The target is a phosphopantetheine-binding protein from an unclassified Nocardia.

Target sequence: MTATTTKVASYITSSFARDLVGTELPGDADLHAMGIVNSLGLVRLVSWVGQEFDIPVAELDFTPDQFHTVDRIVEFIRIHTDRRP

Starting antibody Fv, numbered sequentially along each chain: VH: DVQLQESGPSLVKPSQTLSLTCSVTGDSVLSSMRSWIRKFPGNRLEYMGYVFLKAFLEYNPSLKSRISITRDTSKNQYYLDLNSVTTEDTATYYCANDFSGYWGQGTLVTVSA VL: DIVLTQSPATLSVTPGNSVSLSCRASQSIDDDLHWYQQKSHESPRLLIKAASTRHSGIPSRFSGSGSGTDFTLSINSVETEDFGMYFCQQLYTSPATFGGGTKLEIK

Predicted structure:
Amino acid sequence: MTATTTKVASYITSSFARDLVGTELPGDADLHAMGIVNSLGLVRLVSWVGQEFDIPVAELDFTPDQFHTVDRIVEFIRIHTDRRP
Amino acid sequence: DVQLQESGPSLVKPSQTLSLTCSVTGDSVLSSMRSWIRKFPGNRLEYMGYVFLKAFLEYNPSLKSRISITRDTSKNQYYLDLNSVTTEDTATYYCANDFSGYWGQGTLVTVSA
Amino acid sequence: DIVLTQSPATLSVTPGNSVSLSCRASQSIDDDLHWYQQKSHESPRLLIKAASTRHSGIPSRFSGSGSGTDFTLSINSVETEDFGMYFCQQLYTSPATFGGGTKLEIK
Repeated sequence: MTATTTKVASYITSSFARDLVGTELPGDADLHAMGIVNSLGLVRLVSWVGQEFDIPVAELDFTPDQFHTVDRIVEFIRIHTDRRP
Repeated sequence: DVQLQESGPSLVKPSQTLSLTCSVTGDSVLSSMRSWIRKFPGNRLEYMGYVFLKAFLEYNPSLKSRISITRDTSKNQYYLDLNSVTTEDTATYYCANDFSGYWGQGTLVTVSA
Repeated sequence: DIVLTQSPATLSVTPGNSVSLSCRASQSIDDDLHWYQQKSHESPRLLIKAASTRHSGIPSRFSGSGSGTDFTLSINSVETEDFGMYFCQQLYTSPATFGGGTKLEIK
């Protein structure tokens, strides 16, 4: 599990599903279908990702379903970050 | 320094469309959640809906058949259209960013024959 | 919709005394409860976000507490500029909703 995966999963459980804190949230679990992240939660999650990973989400063209799973979120982060100096 | 400012008519006749503009300065209209909220006589507040980024939009179900919220990035503005108004739509209308707590000054719109 | 019930509807207080305002949600909203002040002819002013976090520039006499369904705004040593309407708002789920308000007035 990458540091990015851990950070995203921890934010989601602490913010939207406190009863799951300390358990591993499957990376392919559909957060919206499971009721963990509702529509306003999704707005908050996208905003947090933009701020936490320094991604200019306002300039990007993407769809809400790209944030429906931890795996999709981590992939979004990977695509839009450049770790090279 | 972020500022929001509502503009539009103060008087609208029943059955017409109420159209308001929110002008945003100090921030991009695309970078934050952009909402419309109204306050009725008697101090009741109602959340009308929001737009967020390019693809996120929700309306209060009570208004869904009558409401439209749109944006113009070149003018850094967003808009409220409320169709088929009645006297019950008389209220002070605010544009706002709920997560940051920035609100416009509000504009009173009276719906009267 | 999530209903927020504020009580009391009106609080009369002498400046210098302390008060507590209540907001109760019809279902759990975790800590996604926000407090606003609105004085006559002004726009709402954010006081407390996420149940207990004071917004930038808000005096320390304002504090919030609670989670789940029961929330409290406390004002220690009320000042004359504090009189007006107070609203709670939930941003937990759509549609966002507001409480009916508490009027804080001079005794």

All structures and binding effects described here are computed rather than measured.

## Step 1: Heavy 30, 50, 56 and light 91

This step puts arginine in place of both heavy Leu30 and Tyr50, tyrosine in place of heavy Phe56, and valine in place of light Leu91. Both leucines merely graze the target, whereas heavy Tyr50 rests on target Leu40 and Val43, and heavy Phe56 on target Leu42, Val43, Val46, Phe62 and Pro64. With the starting design as the baseline, the edits sharply lower predicted affinity. No reliable pose emerges, possibly because heavy Arg50 brings charge to a nonpolar surface.

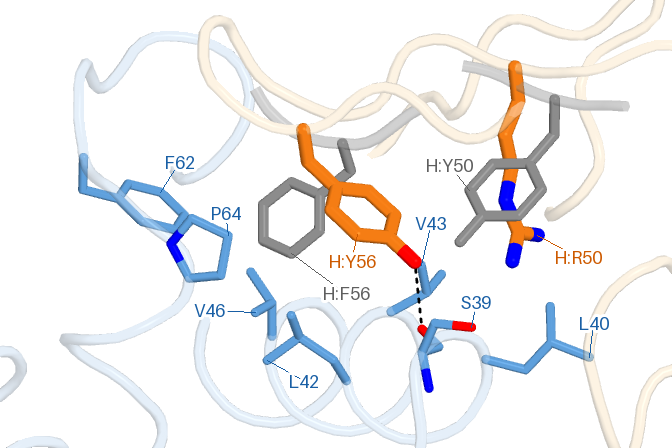
Heavy Tyr56 and Arg50 (orange) in place of Phe56 and Tyr50 (gray), with target Leu40, Val43 and Phe62 (blue). Only one of the repeated predictions is pictured each time, with dashes for its possible hydrogen bonds; the text counts only contacts that most of the models share.

## Step 2: Light 93

Aspartate goes in place of light Thr93, which hydrogen-bonds to target Asn38. The model expects binding to rise, and this variant becomes the current lead. The bond persists, and a carboxylate may accept it more strongly than a hydroxyl.

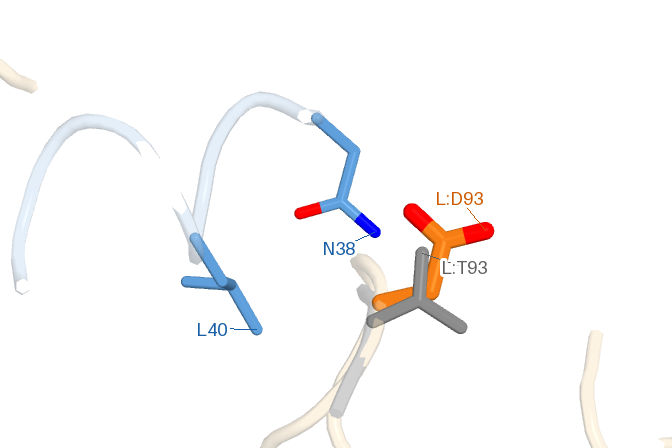
Aspartate in place of light Thr93, with target Asn38 and Leu40.

## Step 3: Heavy 53 and 58

Alanine in place of heavy Leu53 accompanies valine in place of heavy Glu58. The leucine contacts target Val57, Ala58 and Phe62; the glutamate hydrogen-bonds to target Ser39. Against the current lead, the variant loses on predicted affinity. The alanine misses target Val57, and hydrogen bonds to target Ser39 and Asn38 disappear; any of these losses could contribute.

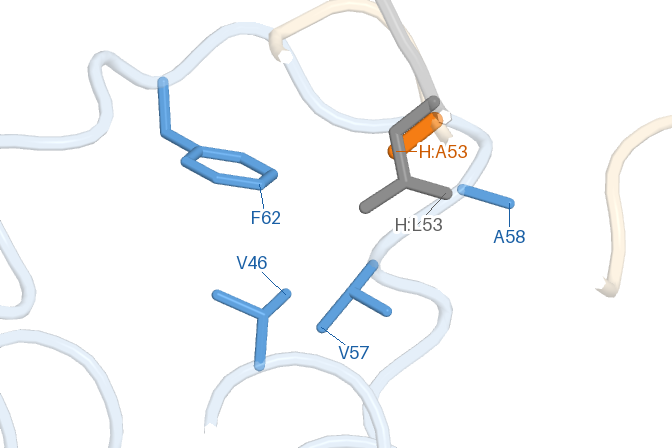
Alanine in place of heavy Leu53, with target Val57, Ala58 and Phe62.

## Step 4: Light 93

Tyrosine is tried in place of light Asp93, the partner of target Asn38. Relative to the current lead, it greatly lowers predicted affinity. The ring only brushes target Asn38 and Leu40, and light Leu91 loses its backbone hydrogen bond to target Arg44, suggesting a poor fit for so large a group.

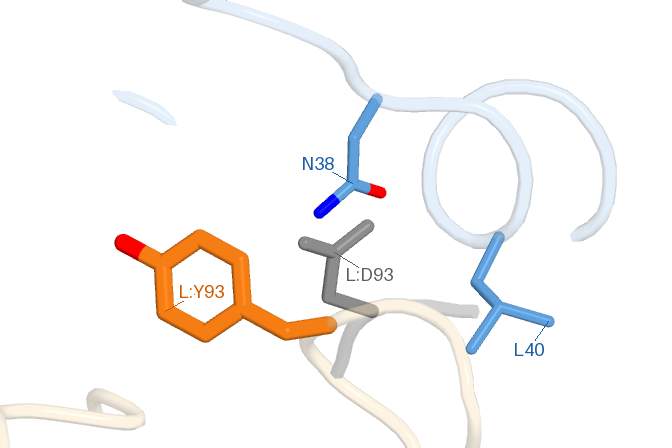
Tyrosine in place of light Asp93, with target Asn38 and Leu40.

## Step 5: Heavy 53

Valine goes in place of heavy Leu53, which lies against target Val57, Ala58 and Phe62. The model expects binding to fall steeply. Valine keeps those contacts, but hydrogen bonds to target Ser39 and Arg44 are lost elsewhere, as is packing on Ser47. Branching close to the backbone may shift how the loop sits.

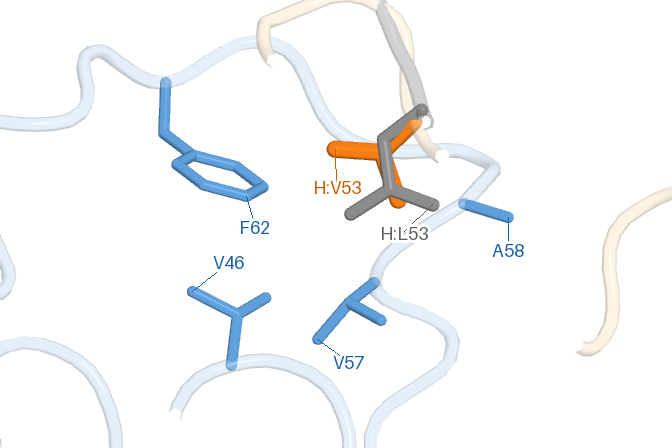
Valine in place of heavy Leu53, with target Val57, Ala58 and Phe62.

## Step 6: Light 93

Valine stands in place of light Asp93, which hydrogen-bonds to target Asn38. Against the current lead, the variant loses on predicted affinity. Its side chain cannot form that bond, a likely cause, and polar contacts with target Arg44 and Asp61 also lapse.

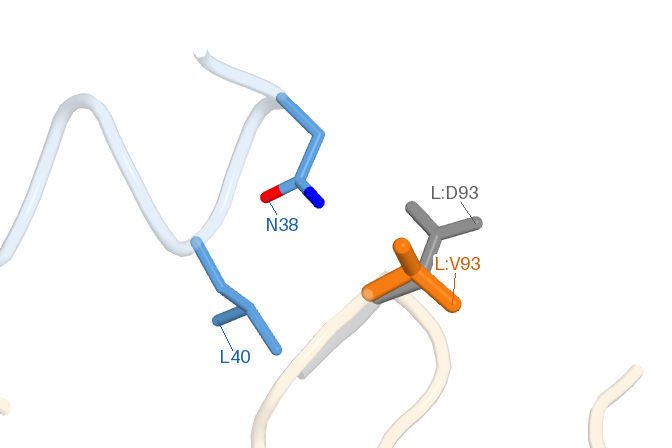
Valine in place of light Asp93, with target Asn38 and Leu40.

## Step 7: Heavy 33, 53, 56 and 58

The heavy chain receives arginine in place of Met33, tyrosine in place of Leu53, asparagine in place of Phe56 and isoleucine in place of Glu58. The methionine grazes target Leu40 and Val43, the leucine and phenylalanine share target Phe62, and the glutamate bonds to target Ser39. The edits take predicted affinity far below the current lead's. The antibody docks differently, with heavy Arg33 pairing with target Asp28 and heavy Tyr53 with target Asp19, probably because it no longer matches the original hydrophobic patch.

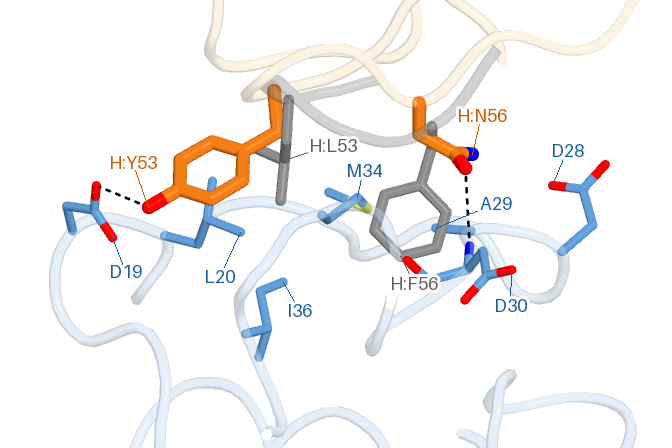
Heavy Tyr53 and Asn56 in place of Leu53 and Phe56, with target Asp19 and Met34, the old binder overlaid on the new pose.

## Step 8: Heavy 53 and 56

Glycine in place of heavy Leu53 comes with leucine in place of heavy Phe56. The old pair covers target Leu42, Val43, Val46, Val57, Ala58, Phe62 and Pro64. The model expects binding to rise, and both edits are carried forward.

Heavy Gly53 hardly reaches the target, while heavy Leu56 keeps all the ring's partners except Pro64. Heavy Lys54 trades its salt bridge with target Asp61 for a backbone-to-backbone hydrogen bond with target Ala58 and packing on Glu59. Glycine's flexibility may let the loop settle closer, although neither edit is tested alone.

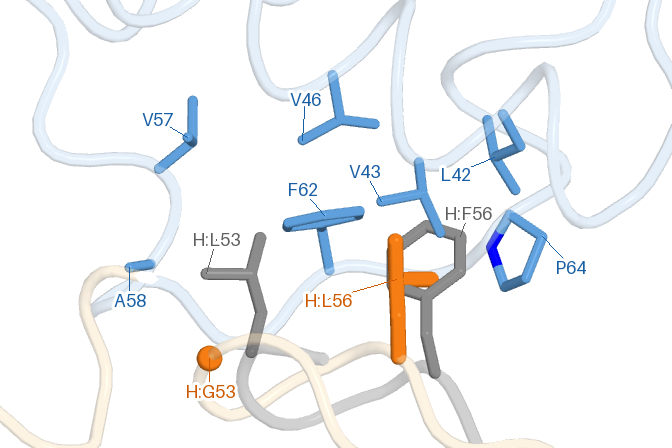
Heavy Gly53 and Leu56 in place of Leu53 and Phe56, with target Val46, Ala58 and Phe62.

## Step 9: Heavy 30 and light 32, 92, 94

Phenylalanine goes in place of heavy Leu30, which skims target Ala58 and Glu59. The light chain takes asparagine in place of Asp32, leucine in place of Tyr92 and alanine in place of Ser94, whose target partners are Arg44, Asn38 and Leu40, respectively. Against the current lead, the variant loses heavily on predicted affinity. The salt bridge to target Arg44 becomes a hydrogen bond and both bonds to target Asn38 vanish, which probably outweighs new backbone bonds to target Ser39 and Gly41.

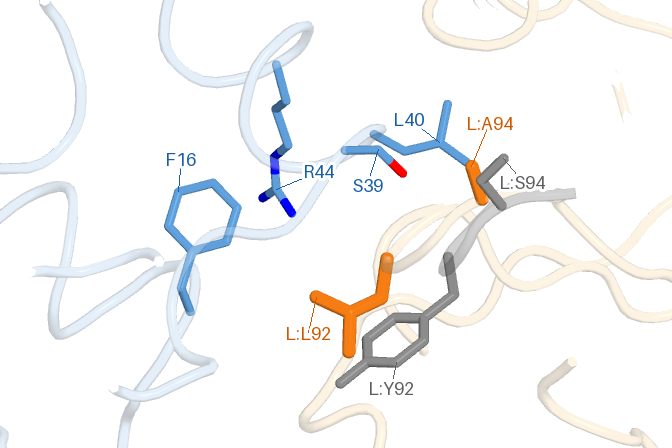
Light Leu92 and Ala94 in place of Tyr92 and Ser94, with target Ser39, Leu40 and Arg44.

## Step 10: Heavy 30, 31 and light 91, 93

Proline in place of heavy Leu30 and tyrosine in place of heavy Ser31 alter residues that brush target Ala58. Tryptophan in place of light Leu91 and asparagine in place of light Asp93 alter hydrogen-bond partners of target Arg44 and Asn38. Together they greatly lower predicted affinity relative to the current lead. Heavy Tyr31 reaches target Ser47, Gly50, Gln51 and Val57, and light Trp91 exchanges the backbone bond for packing on target Leu40 and Val43. These largely added contacts do not explain the drop.

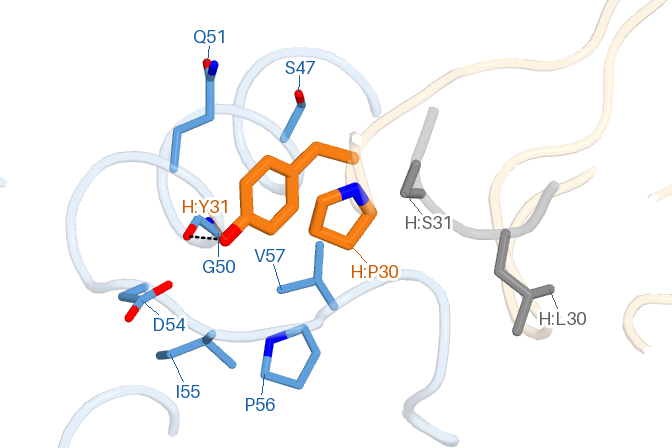
Heavy Pro30 and Tyr31 in place of Leu30 and Ser31, with target Gly50, Gln51 and Pro56, the old binder overlaid on the new pose.

## Step 11: Heavy 52, 54 and light 91, 96

Tyrosine goes in place of heavy Phe52, which covers target Val43, Val46 and Ser47, and arginine in place of heavy Lys54, which meets target Ala58 and Glu59. Methionine goes in place of light Leu91, backbone-bonded to target Arg44, and valine in place of light Ala96, which lacks a lasting contact. The model expects binding to rise, and all four edits join the current lead.

Heavy Tyr52 keeps the same partners, while light Met91 loses the bond. Heavy Arg54 adds a hydrogen bond to the backbone of target Glu59, and light Val96 reaches target Leu40. Either addition could underlie the gain.

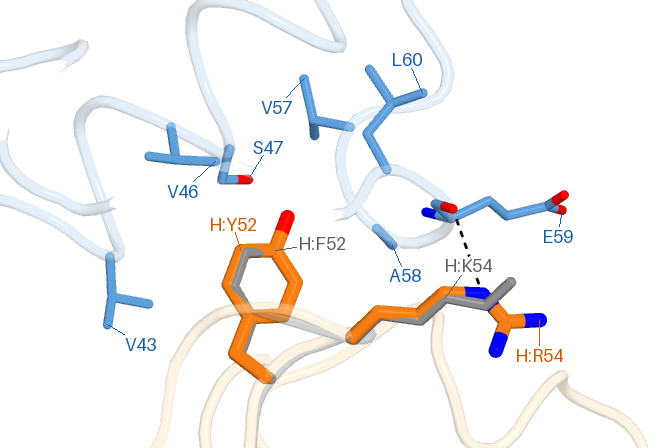
Heavy Tyr52 and Arg54 in place of Phe52 and Lys54, with target Val46, Ser47 and Glu59.

## Step 12: Light 32 and 93

Glutamate in place of light Asp32 and threonine in place of light Asp93 change the partners of target Arg44 and Asn38. The variant roughly ties with the current lead on predicted affinity and is not adopted. Both the salt bridge and the hydrogen bond survive, which may explain the tie, though opposing effects could also cancel.

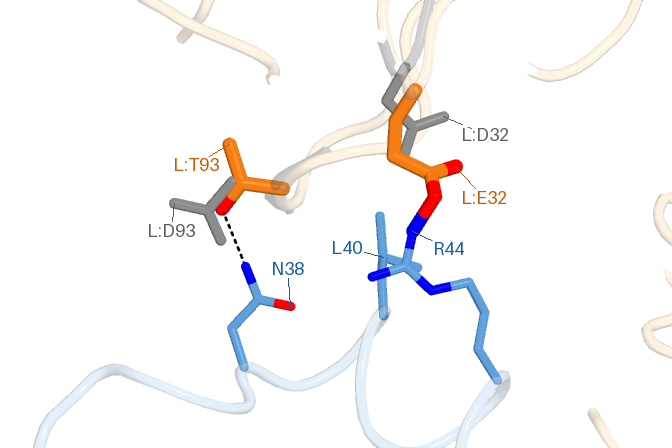
Light Glu32 and Thr93 in place of Asp32 and Asp93, with target Arg44 and Asn38.

## Step 13: Heavy 33

Alanine goes in place of heavy Met33, which now rests on target Val43. With the current lead as the baseline, this sharply lowers predicted affinity. Alanine scarcely reaches that valine, and heavy Tyr50 loses target Leu40, suggesting that methionine both fills space and supports the tyrosine.

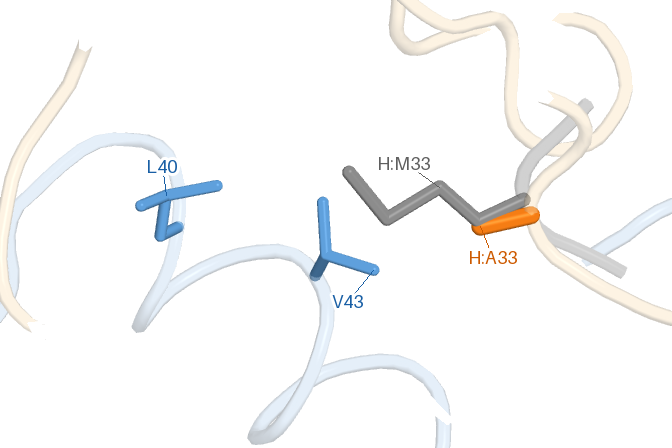
Alanine in place of heavy Met33, with target Leu40 and Val43.

## Step 14: Heavy 50

Lysine is tried in place of heavy Tyr50, which lies on target Leu40 and Val43. The model expects binding to fall steeply. As with arginine here, no dependable pose is found, suggesting that this nonpolar patch disfavors a flexible, positively charged side chain.

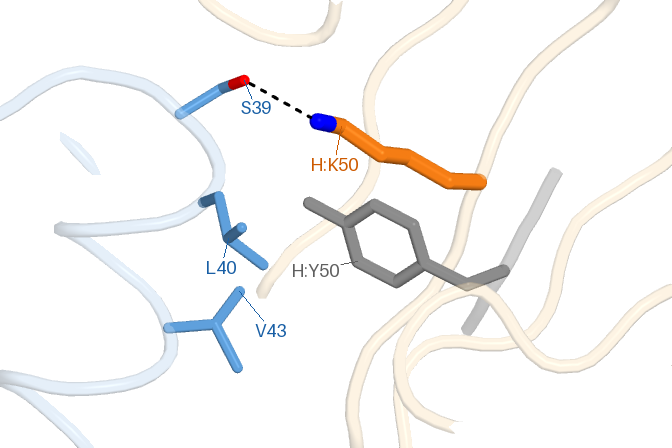
Lysine in place of heavy Tyr50, with target Leu40 and Val43.

## Step 15: Heavy 31, 50, 99 and light 93

The heavy chain takes proline in place of Ser31, tryptophan in place of Tyr50 and leucine in place of Phe99, alongside glutamate in place of light Asp93. On the target, the serine grazes Ala58, the two rings cover Leu40, Val43 and Ser47, and the aspartate bonds to Asn38. Against the current lead, the variant loses on predicted affinity. Heavy Trp50 adds target Ser39, but heavy Leu99 disengages, heavy Tyr52 loses target Val46 and Ser47, and light Glu93 misses the bond. These losses probably dominate.

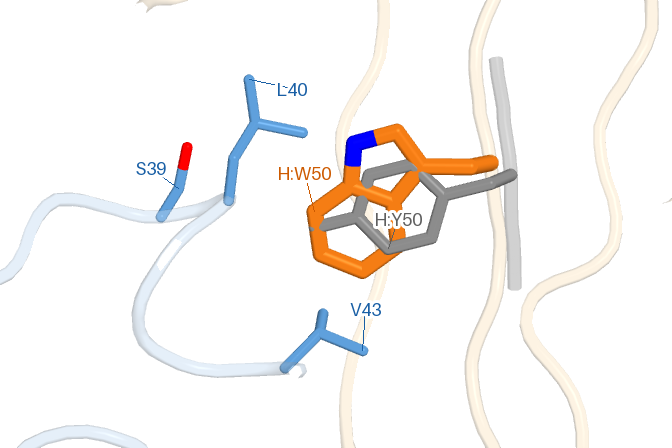
Tryptophan in place of heavy Tyr50, with target Ser39, Leu40 and Val43.

## Step 16: Light 92

Phenylalanine goes in place of light Tyr92, whose backbone hydrogen-bonds to target Asn38. The edit keeps predicted affinity near the current lead's and is not retained. The backbone bond remains, so the hydroxyl appears dispensable.

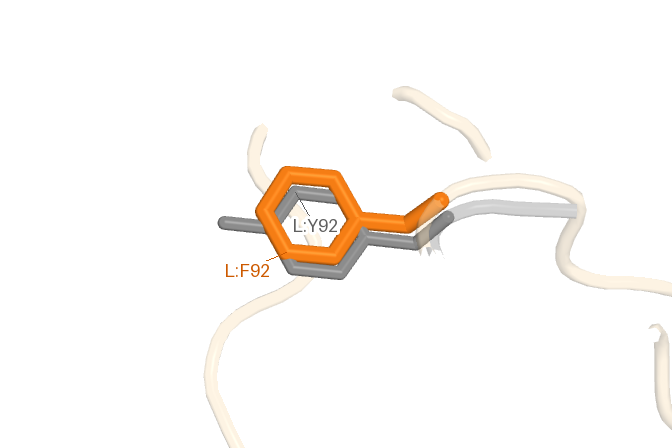
Phenylalanine in place of light Tyr92, with no target residue near enough to show.

## What the predictions favor

The best design comes from step 11 and is predicted to bind far better than the start. It carries heavy Tyr52, Gly53, Arg54 and Leu56, with light Met91, Asp93 and Val96.

Final sequence: VH: DVQLQESGPSLVKPSQTLSLTCSVTGDSVLSSMRSWIRKFPGNRLEYMGYVYGRALLEYNPSLKSRISITRDTSKNQYYLDLNSVTTEDTATYYCANDFSGYWGQGTLVTVSA VL: DIVLTQSPATLSVTPGNSVSLSCRASQSIDDDLHWYQQKSHESPRLLIKAASTRHSGIPSRFSGSGSGTDFTLSINSVETEDFGMYFCQQMYDSPVTFGGGTKLEIK

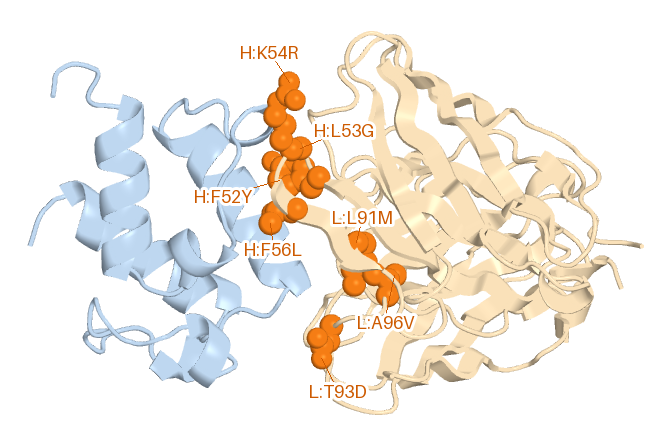
The final complex, with the target pale blue, the binder pale orange and changed side chains as orange spheres.

The predictions favor hydrophobic cover for the target surface formed by Leu40, Leu42, Val43, Val46 and Phe62: aromatic rings at heavy 50, 52 and 99, methionine at heavy 33, and aliphatic side chains at heavy 56 and light 96. Glycine at heavy 53 is favored together with leucine at heavy 56, an arrangement in which heavy 54 bonds to the target backbone.

Around this core, they favor an acid at light 32 for target Arg44, glutamate at heavy 58 for target Ser39, and a short hydrogen-bonding residue at light 93, preferably aspartate, for target Asn38. They disfavor positive charge at heavy 50, alanine at heavy 33, valine at heavy 53, and tyrosine or valine at light 93.